Mutating a minibinder against an Oceanospirillaceae chemotaxis protein

The binder covered a mostly helical surface on a chemotaxis protein from Oceanospirillaceae, where leucine, methionine, isoleucine and alanine side chains formed a nonpolar strip bordered by charged residues. All structures were modelled, and every effect on binding described here came from calculation rather than experiment.

Target sequence: MNNAMKTLAEMLDVEHSTMPREALAEKVCEEAIDELVRINRMLAQCARDIDSSRSAFNQLEENTLALKASVNGIFDKFVLRVD

Starting 94-residue binder: MSEKEEEEIIKEIIEELKEVGEFIKKNEKKGKKPVPYYIQKYPALLASLMRLVLDVEDEEEFDEIFEVILDSYKFAREVAKKLLKNKKKKKKKK

Each round mutated the parent sequence, meaning the best binder so far, and was compared with it. Mutated residues always belong to the binder, and the residues they touched belong to the target.

1. Ala47→Leu enlarged a residue in the binder's second helix that rested on target Ile33. The variant was a poorer predicted binder. Leu47 reached Leu36 as well as Ile33, but binder Pro43 lost Leu36 and binder Lys87 lost Cys46, suggesting that leucine disturbed the fit elsewhere.

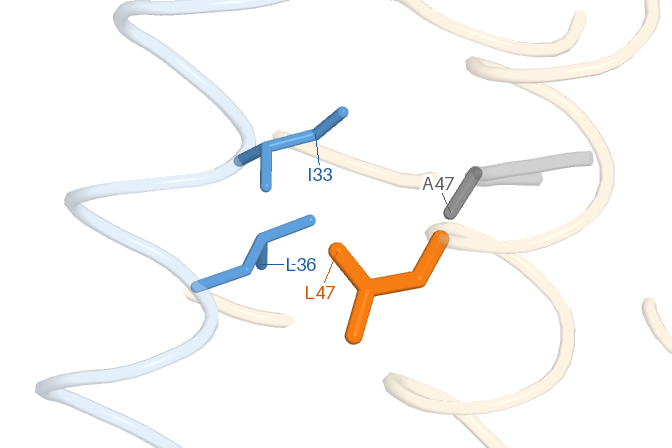
Ala47→Leu beside target Ile33 and Leu36, with the old side chain gray, the new one orange and target residues blue. Here and below, any dashes link polar atoms that lie close in one sampled model; the text counts only contacts that most of the models share.

2. Leu46→Phe + Leu54→Tyr + Leu83→Lys + Leu84→Asp replaced leucines that lay against Leu36, Ala25/Glu26, Leu43 and Met42, respectively. Predicted binding diminished sharply, and the binder could not be placed reliably. Added bulk or charge against nonpolar partners may have been responsible.

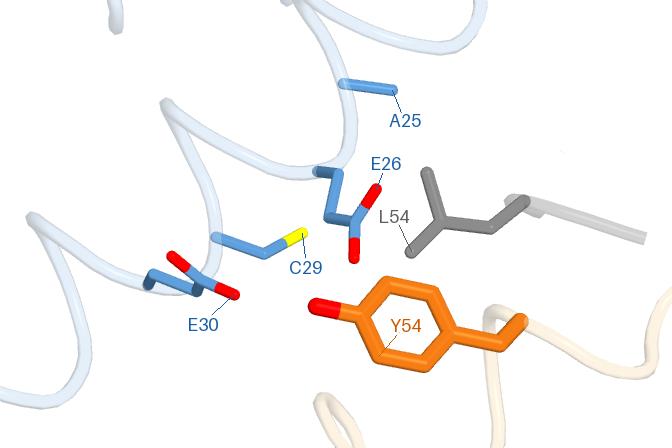
Leu54→Tyr with target Ala25, Glu26, Cys29 and Glu30.

3. Ala47→Tyr + Phe66→Trp + Arg77→Gly + Leu84→Met came next. Ala47 had touched Ile33 and Leu84 Met42, Arg77 was peripheral, and Phe66, in the third helix, sat among Ala4, Met5, Leu8, Val28 and Cys29. The set was predicted to diminish binding. The binder shifted, and Trp66 exchanged Ala4 and Leu8 for Asn2 and Ala25, perhaps fitting this patch less well than phenylalanine.

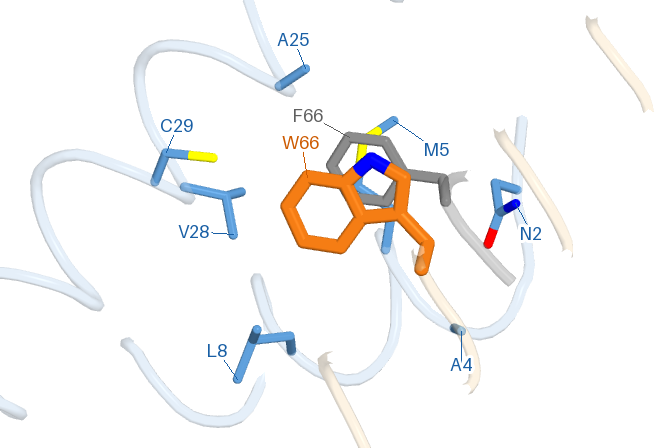
Phe66→Trp among target Asn2, Ala4, Met5, Leu8, Ala25, Val28 and Cys29.

4. Ala47→Phe + Phe66→Leu + Leu70→Met + Arg77→Trp revisited three of those sites and added Leu70, which covered Ala4, Thr7 and Leu8. This was a far poorer predicted binder. No dependable arrangement emerged, so contacts could not explain the loss.

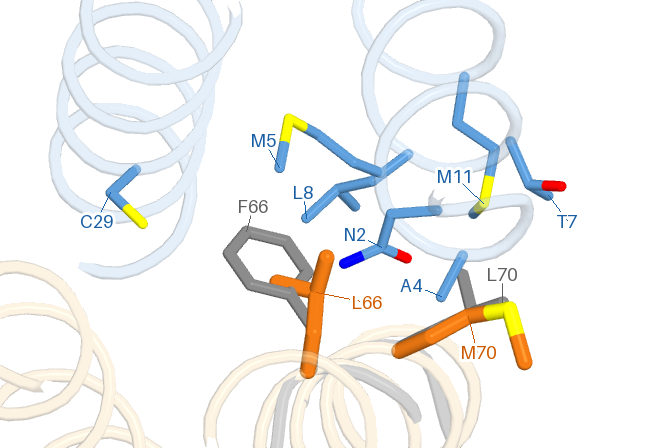
Phe66→Leu + Leu70→Met, overlaid on the parent's pose, near target Ala4, Met5, Thr7, Leu8 and Cys29.

5. Met50→Phe + Leu54→Trp + Glu59→Asp + Glu67→Leu altered the methionine on Cys29, Ala32 and Ile33, the leucine on Ala25 and Glu26, a salt bridge to Arg21 and a contact with Ala4. Computed binding fell steeply. The binder's position became uncertain, possibly because the aromatic rings crowded the target helix.

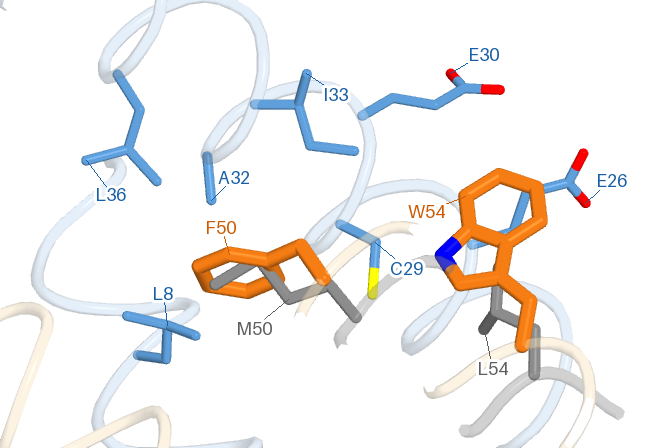
Met50→Phe + Leu54→Trp near target Glu26, Cys29, Ala32 and Ile33.

6. Pro43→Met + Arg51→Ile + Glu67→Asp + Ala80→Ser changed residues touching Leu36/Asn40, Ile33, Ala4 and Ile39, respectively. The variant was a better predicted binder and became the parent sequence. In a shifted pose, Met43 added Ile39, while the other new residues only grazed the target. Binder Gln40 gained a hydrogen bond to Asn40 and contact with Leu43. Removing a helical proline may have helped reseat the binder, but that mutation was not isolated.

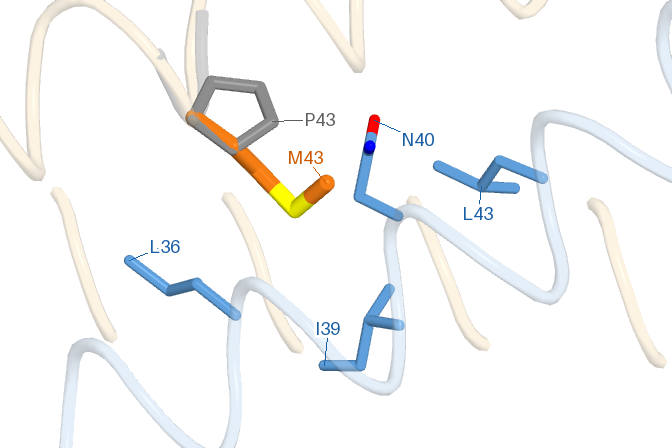
Pro43→Met, with the old binder overlaid on the new pose, near target Leu36, Ile39, Asn40 and Leu43.

7. Tyr37→Gln + Leu54→Tyr + Lys87→Leu replaced a tyrosine skimming Leu60 and Asn63, the leucine on Ala25 and Glu26, and a lysine that touched Cys46 and paired with Asp49. They were predicted to diminish binding greatly. Tyr54 hydrogen-bonded to Glu26 and Gln37 met Gln59, but the salt bridge disappeared, and binder Pro36 and Ile39 lost their hold on target Ala47, Ile50 and Leu43. The new polar contacts apparently could not compensate.

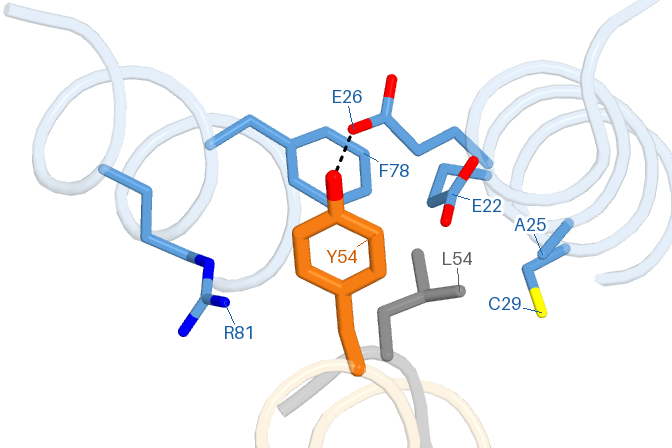
Leu54→Tyr near target Glu22, Ala25, Glu26 and Cys29.

8. Ala44→Asp put a charge where alanine had brushed Leu67. Predicted binding was essentially unchanged, and the parent sequence stayed. Asp44 found no lasting partner, so its charge probably remained in water.

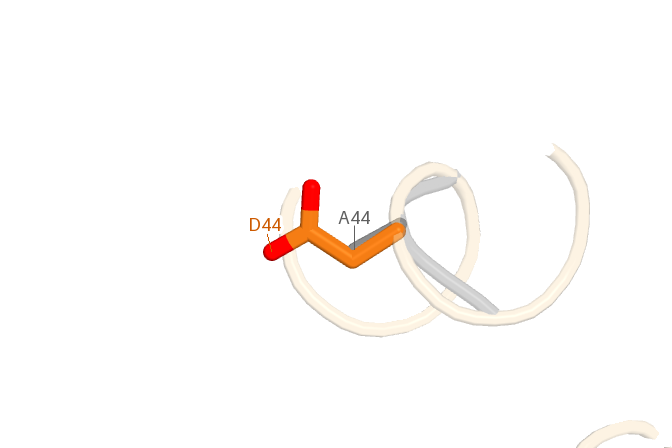
Ala44→Asp, with the old binder overlaid on the new pose and no target residue close enough to draw.

9. Phe62→Gln replaced a third-helix ring in only loose contact with Met5, Arg21 and Ala25. The mutation was predicted to boost binding and was carried forward. Gln62 hydrogen-bonded to Arg21, and as the pose shifted, so did the backbone of binder Glu59. An amide oxygen likely suited the arginine's hydrogen-bond donors better than a poorly packed ring had.

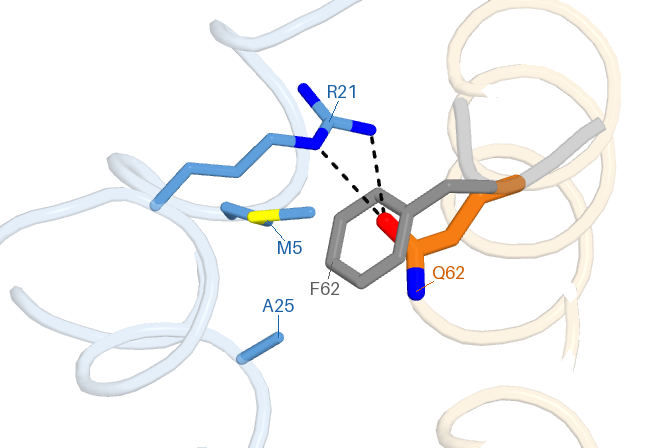
Phe62→Gln with target Met5, Arg21 and Ala25.

10. Tyr73→Phe removed the hydroxyl from a ring nestled among Leu8, Met11, Leu12, Ala32 and Leu36. Computed binding held level, and tyrosine was retained. Phe73 kept all those neighbors and added Glu35, suggesting that the ring mattered more than its hydroxyl.

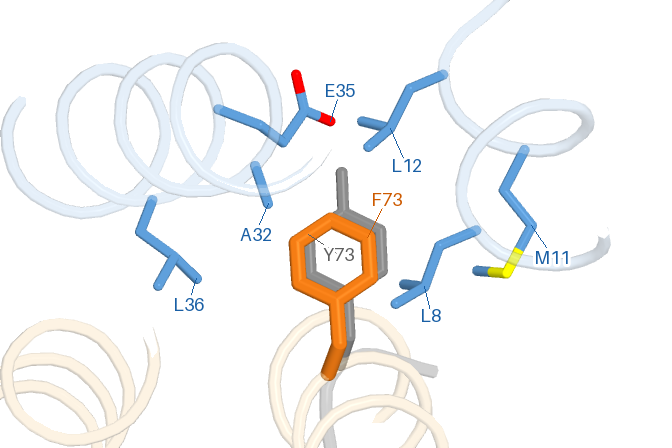
Tyr73→Phe among target Leu8, Met11, Leu12, Ala32, Glu35 and Leu36.

11. Tyr37→Phe + Met50→Gln + Tyr73→Thr + Lys87→Ala changed that same ring, the now unengaged Tyr37, the lysine on Cys46 and the methionine spanning Cys29, Ala32, Ile33 and Leu36. A much poorer predicted binder resulted. The pose moved, Thr73 held only Leu8, and Gln50 lost Ala32 and Leu36. Thinning the nonpolar center was the likely cause, although the individual effects could not be separated.

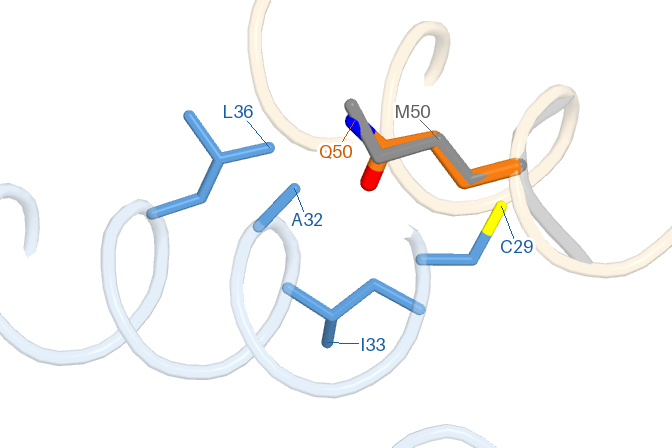
Met50→Gln, with the old binder overlaid on the new pose, near target Cys29, Ala32, Ile33 and Leu36.

12. Met43→Glu + Ala44→Ile + Ala47→Gly + Phe66→Tyr followed. Met43 had covered Leu36, Ile39 and Asn40, Ala44 touched Leu60, Ala47 grazed Ile33 and Leu36, and Phe66 lay on Met5, Leu8, Ala25 and Cys29. Predicted binding diminished markedly. In the shifted complex, Tyr66 kept those partners and hydrogen-bonded to the Ala25 backbone, while Glu43 retained only Leu36. Burying polar groups, or loosening the helix with glycine, may have outweighed the new bond.

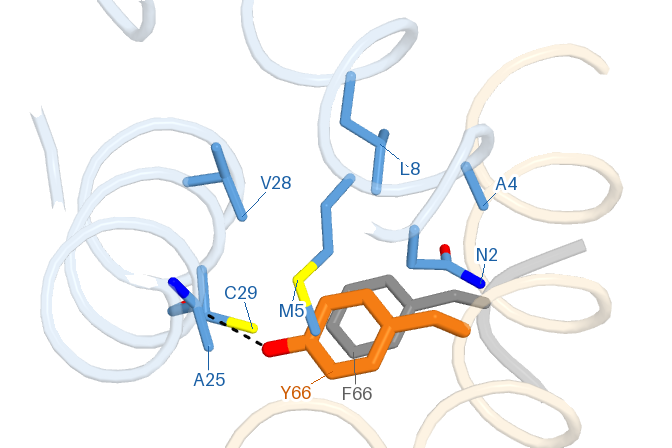
Phe66→Tyr near target Met5, Leu8, Ala25 and Cys29.

13. Ile51→Met + Leu54→Met + Leu84→Ala replaced side chains resting on Leu67, Ala25/Glu26/Cys29 and Met42/Leu43/Cys46, respectively. The combination gave a poorer predicted binder. Met51 reached Ile33 and Lys68, but Met54 kept only Glu26 and Ala84 made no stable contact. The lost leucine packing plausibly accounted for the decline.

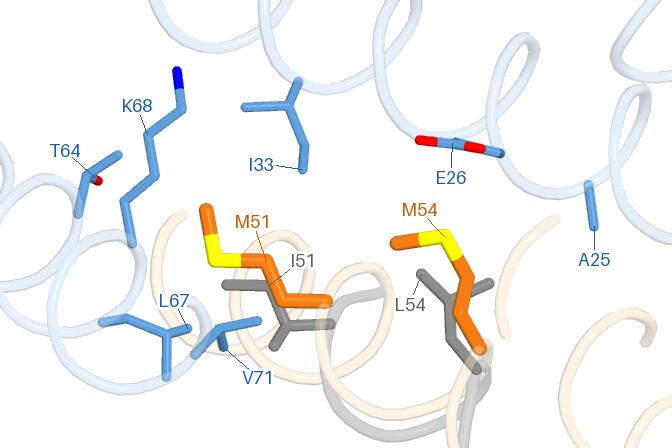
Ile51→Met + Leu54→Met near target Ala25, Glu26, Ile33, Leu67 and Lys68.

14. Tyr37→Phe + Val53→Ala + Leu70→Arg + Lys87→Asp changed the free tyrosine, a valine skimming Cys29, the leucine on Ala4, Thr7 and Leu8, and the lysine on Cys46. Modelled binding hardly moved, and none was kept. Arg70 and Asp87 preserved those contacts, with arginine's aliphatic stem presumably standing in for leucine.

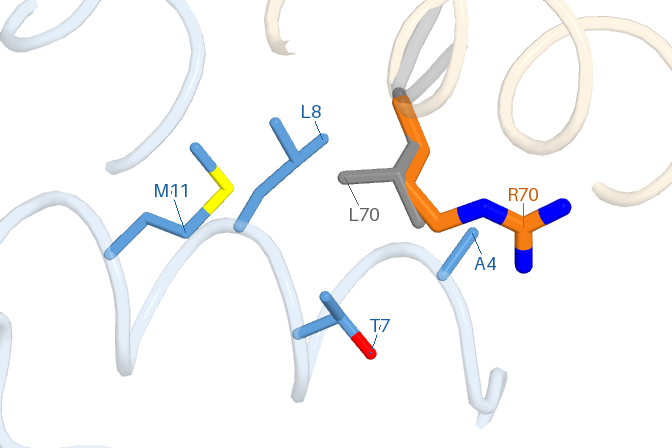
Leu70→Arg beside target Ala4, Thr7, Leu8 and Met11.

15. Tyr37→Glu mutated a second-helix residue that lacked a consistent partner. It was predicted to leave binding about the same and was not adopted. Glu37 merely brushed Ser52, as would be expected of a peripheral site.

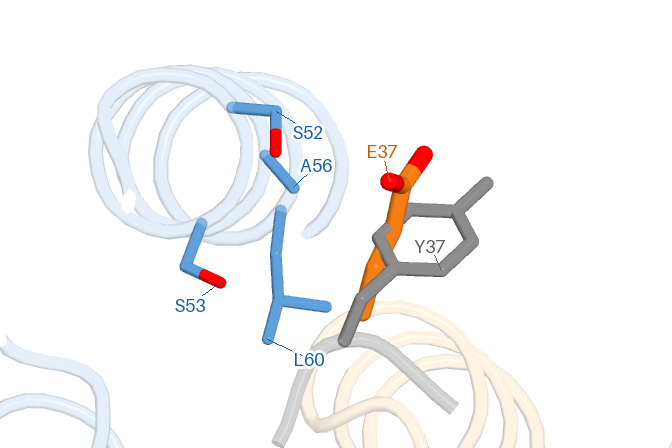
Tyr37→Glu with target Ser52, Ser53, Ala56 and Leu60.

16. Glu59→Asp shortened a residue that lay against Arg21 and hydrogen-bonded to it through its own backbone. The variant was a comparable predicted binder, so the parent sequence stood. The pose shifted and Asp59 added a salt bridge to Arg21, perhaps too exposed to water to contribute much.

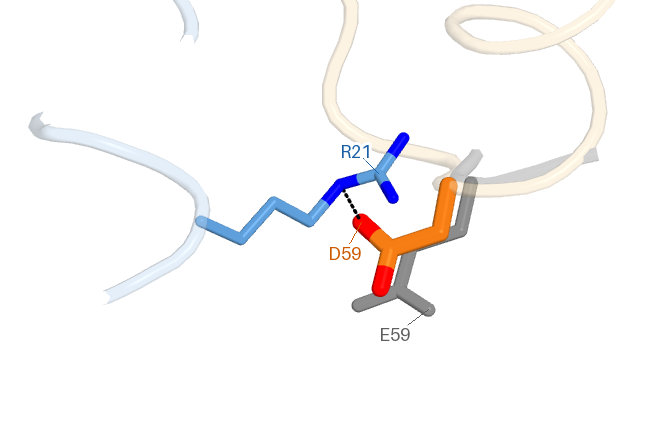
Glu59→Asp beside target Arg21, with the old binder overlaid on the new pose.

17. Ser48→Phe + Ile69→Met + Leu70→Arg replaced an unengaged serine, an isoleucine grazing Leu8 and the leucine on Ala4, Thr7 and Leu8. No appreciable change in binding was predicted, and the set was dropped. Arg70 again kept leucine's neighbors. Phe48 reached Val79 while binder Met50 lost Leu36, changes that may have offset each other.

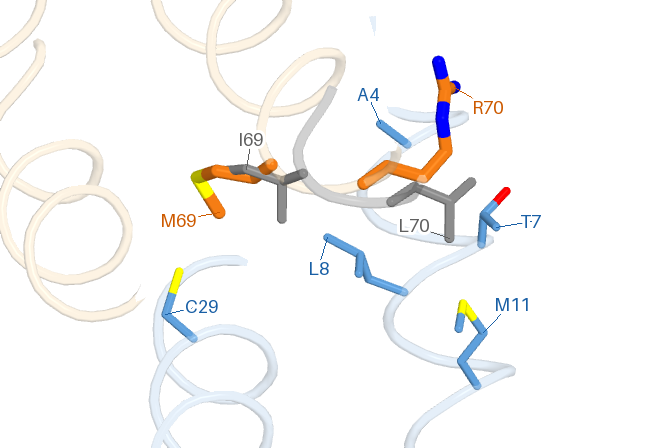
Leu70→Arg + Ile69→Met near target Ala4, Thr7, Leu8, Met11 and Cys29.

18. Met43→Asn + Arg77→Lys + Leu83→Phe changed the methionine on Leu36, Ile39 and Asn40, an arginine loosely beside Glu35 and Ile39, and a leucine on Leu43. Together they were predicted to boost binding and were kept. Asn43 hydrogen-bonded to Asn40, Lys77 formed a salt bridge with Glu35, and Phe83 covered Cys46 as well as Leu43. Any of these complementary pairings could have contributed.

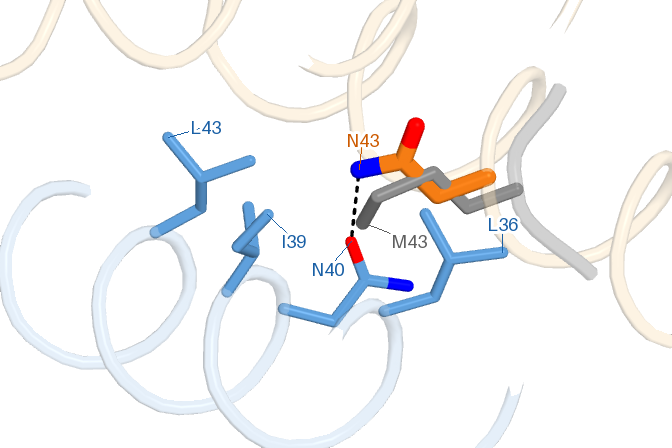
Met43→Asn with target Leu36, Ile39, Asn40 and Leu43.

The best design combined rounds 6, 9 and 18, carrying Pro43→Asn + Arg51→Ile + Phe62→Gln + Glu67→Asp + Arg77→Lys + Ala80→Ser + Leu83→Phe. It was a far better predicted binder than the starting design, with a confidently modelled interface.

Final sequence: MSEKEEEEIIKEIIEELKEVGEFIKKNEKKGKKPVPYYIQKYNALLASLMILVLDVEDEEEQDEIFDVILDSYKFAKEVSKKFLKNKKKKKKKK

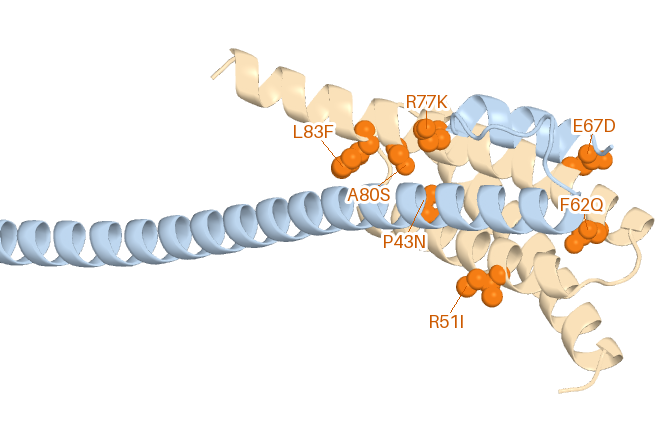
The final complex, with the target pale blue, the binder pale orange and side chains that differ from the start as orange spheres.

The predictions favored a nonpolar center of binder Met50, Leu54, Phe66 and Tyr73 or Phe73, covering the target from Met5, Leu8 and Leu12 across to Ala25, Cys29, Ile33 and Leu36. Binder Leu46 and Ala47 adjoined this center, and Phe83 and Leu84 extended the coverage to target Met42, Leu43 and Cys46. At the edges, matched polar groups were preferred: binder Gln62 and Asp63 for target Arg21, Asn43 for target Asn40, and Lys77 for target Glu35. Only the benefit of Gln62 was shown in isolation. Binder positions 37 and 44 tolerated acidic residues, and position 70 accepted arginine alongside other mutations.

The predictions disfavored leucine at binder position 47 and every combination that replaced Ala47, Met50, Leu54, Phe66 or Leu84, or removed the ring at position 73. They favored new hydrogen bonds where the nonpolar packing stayed largely intact.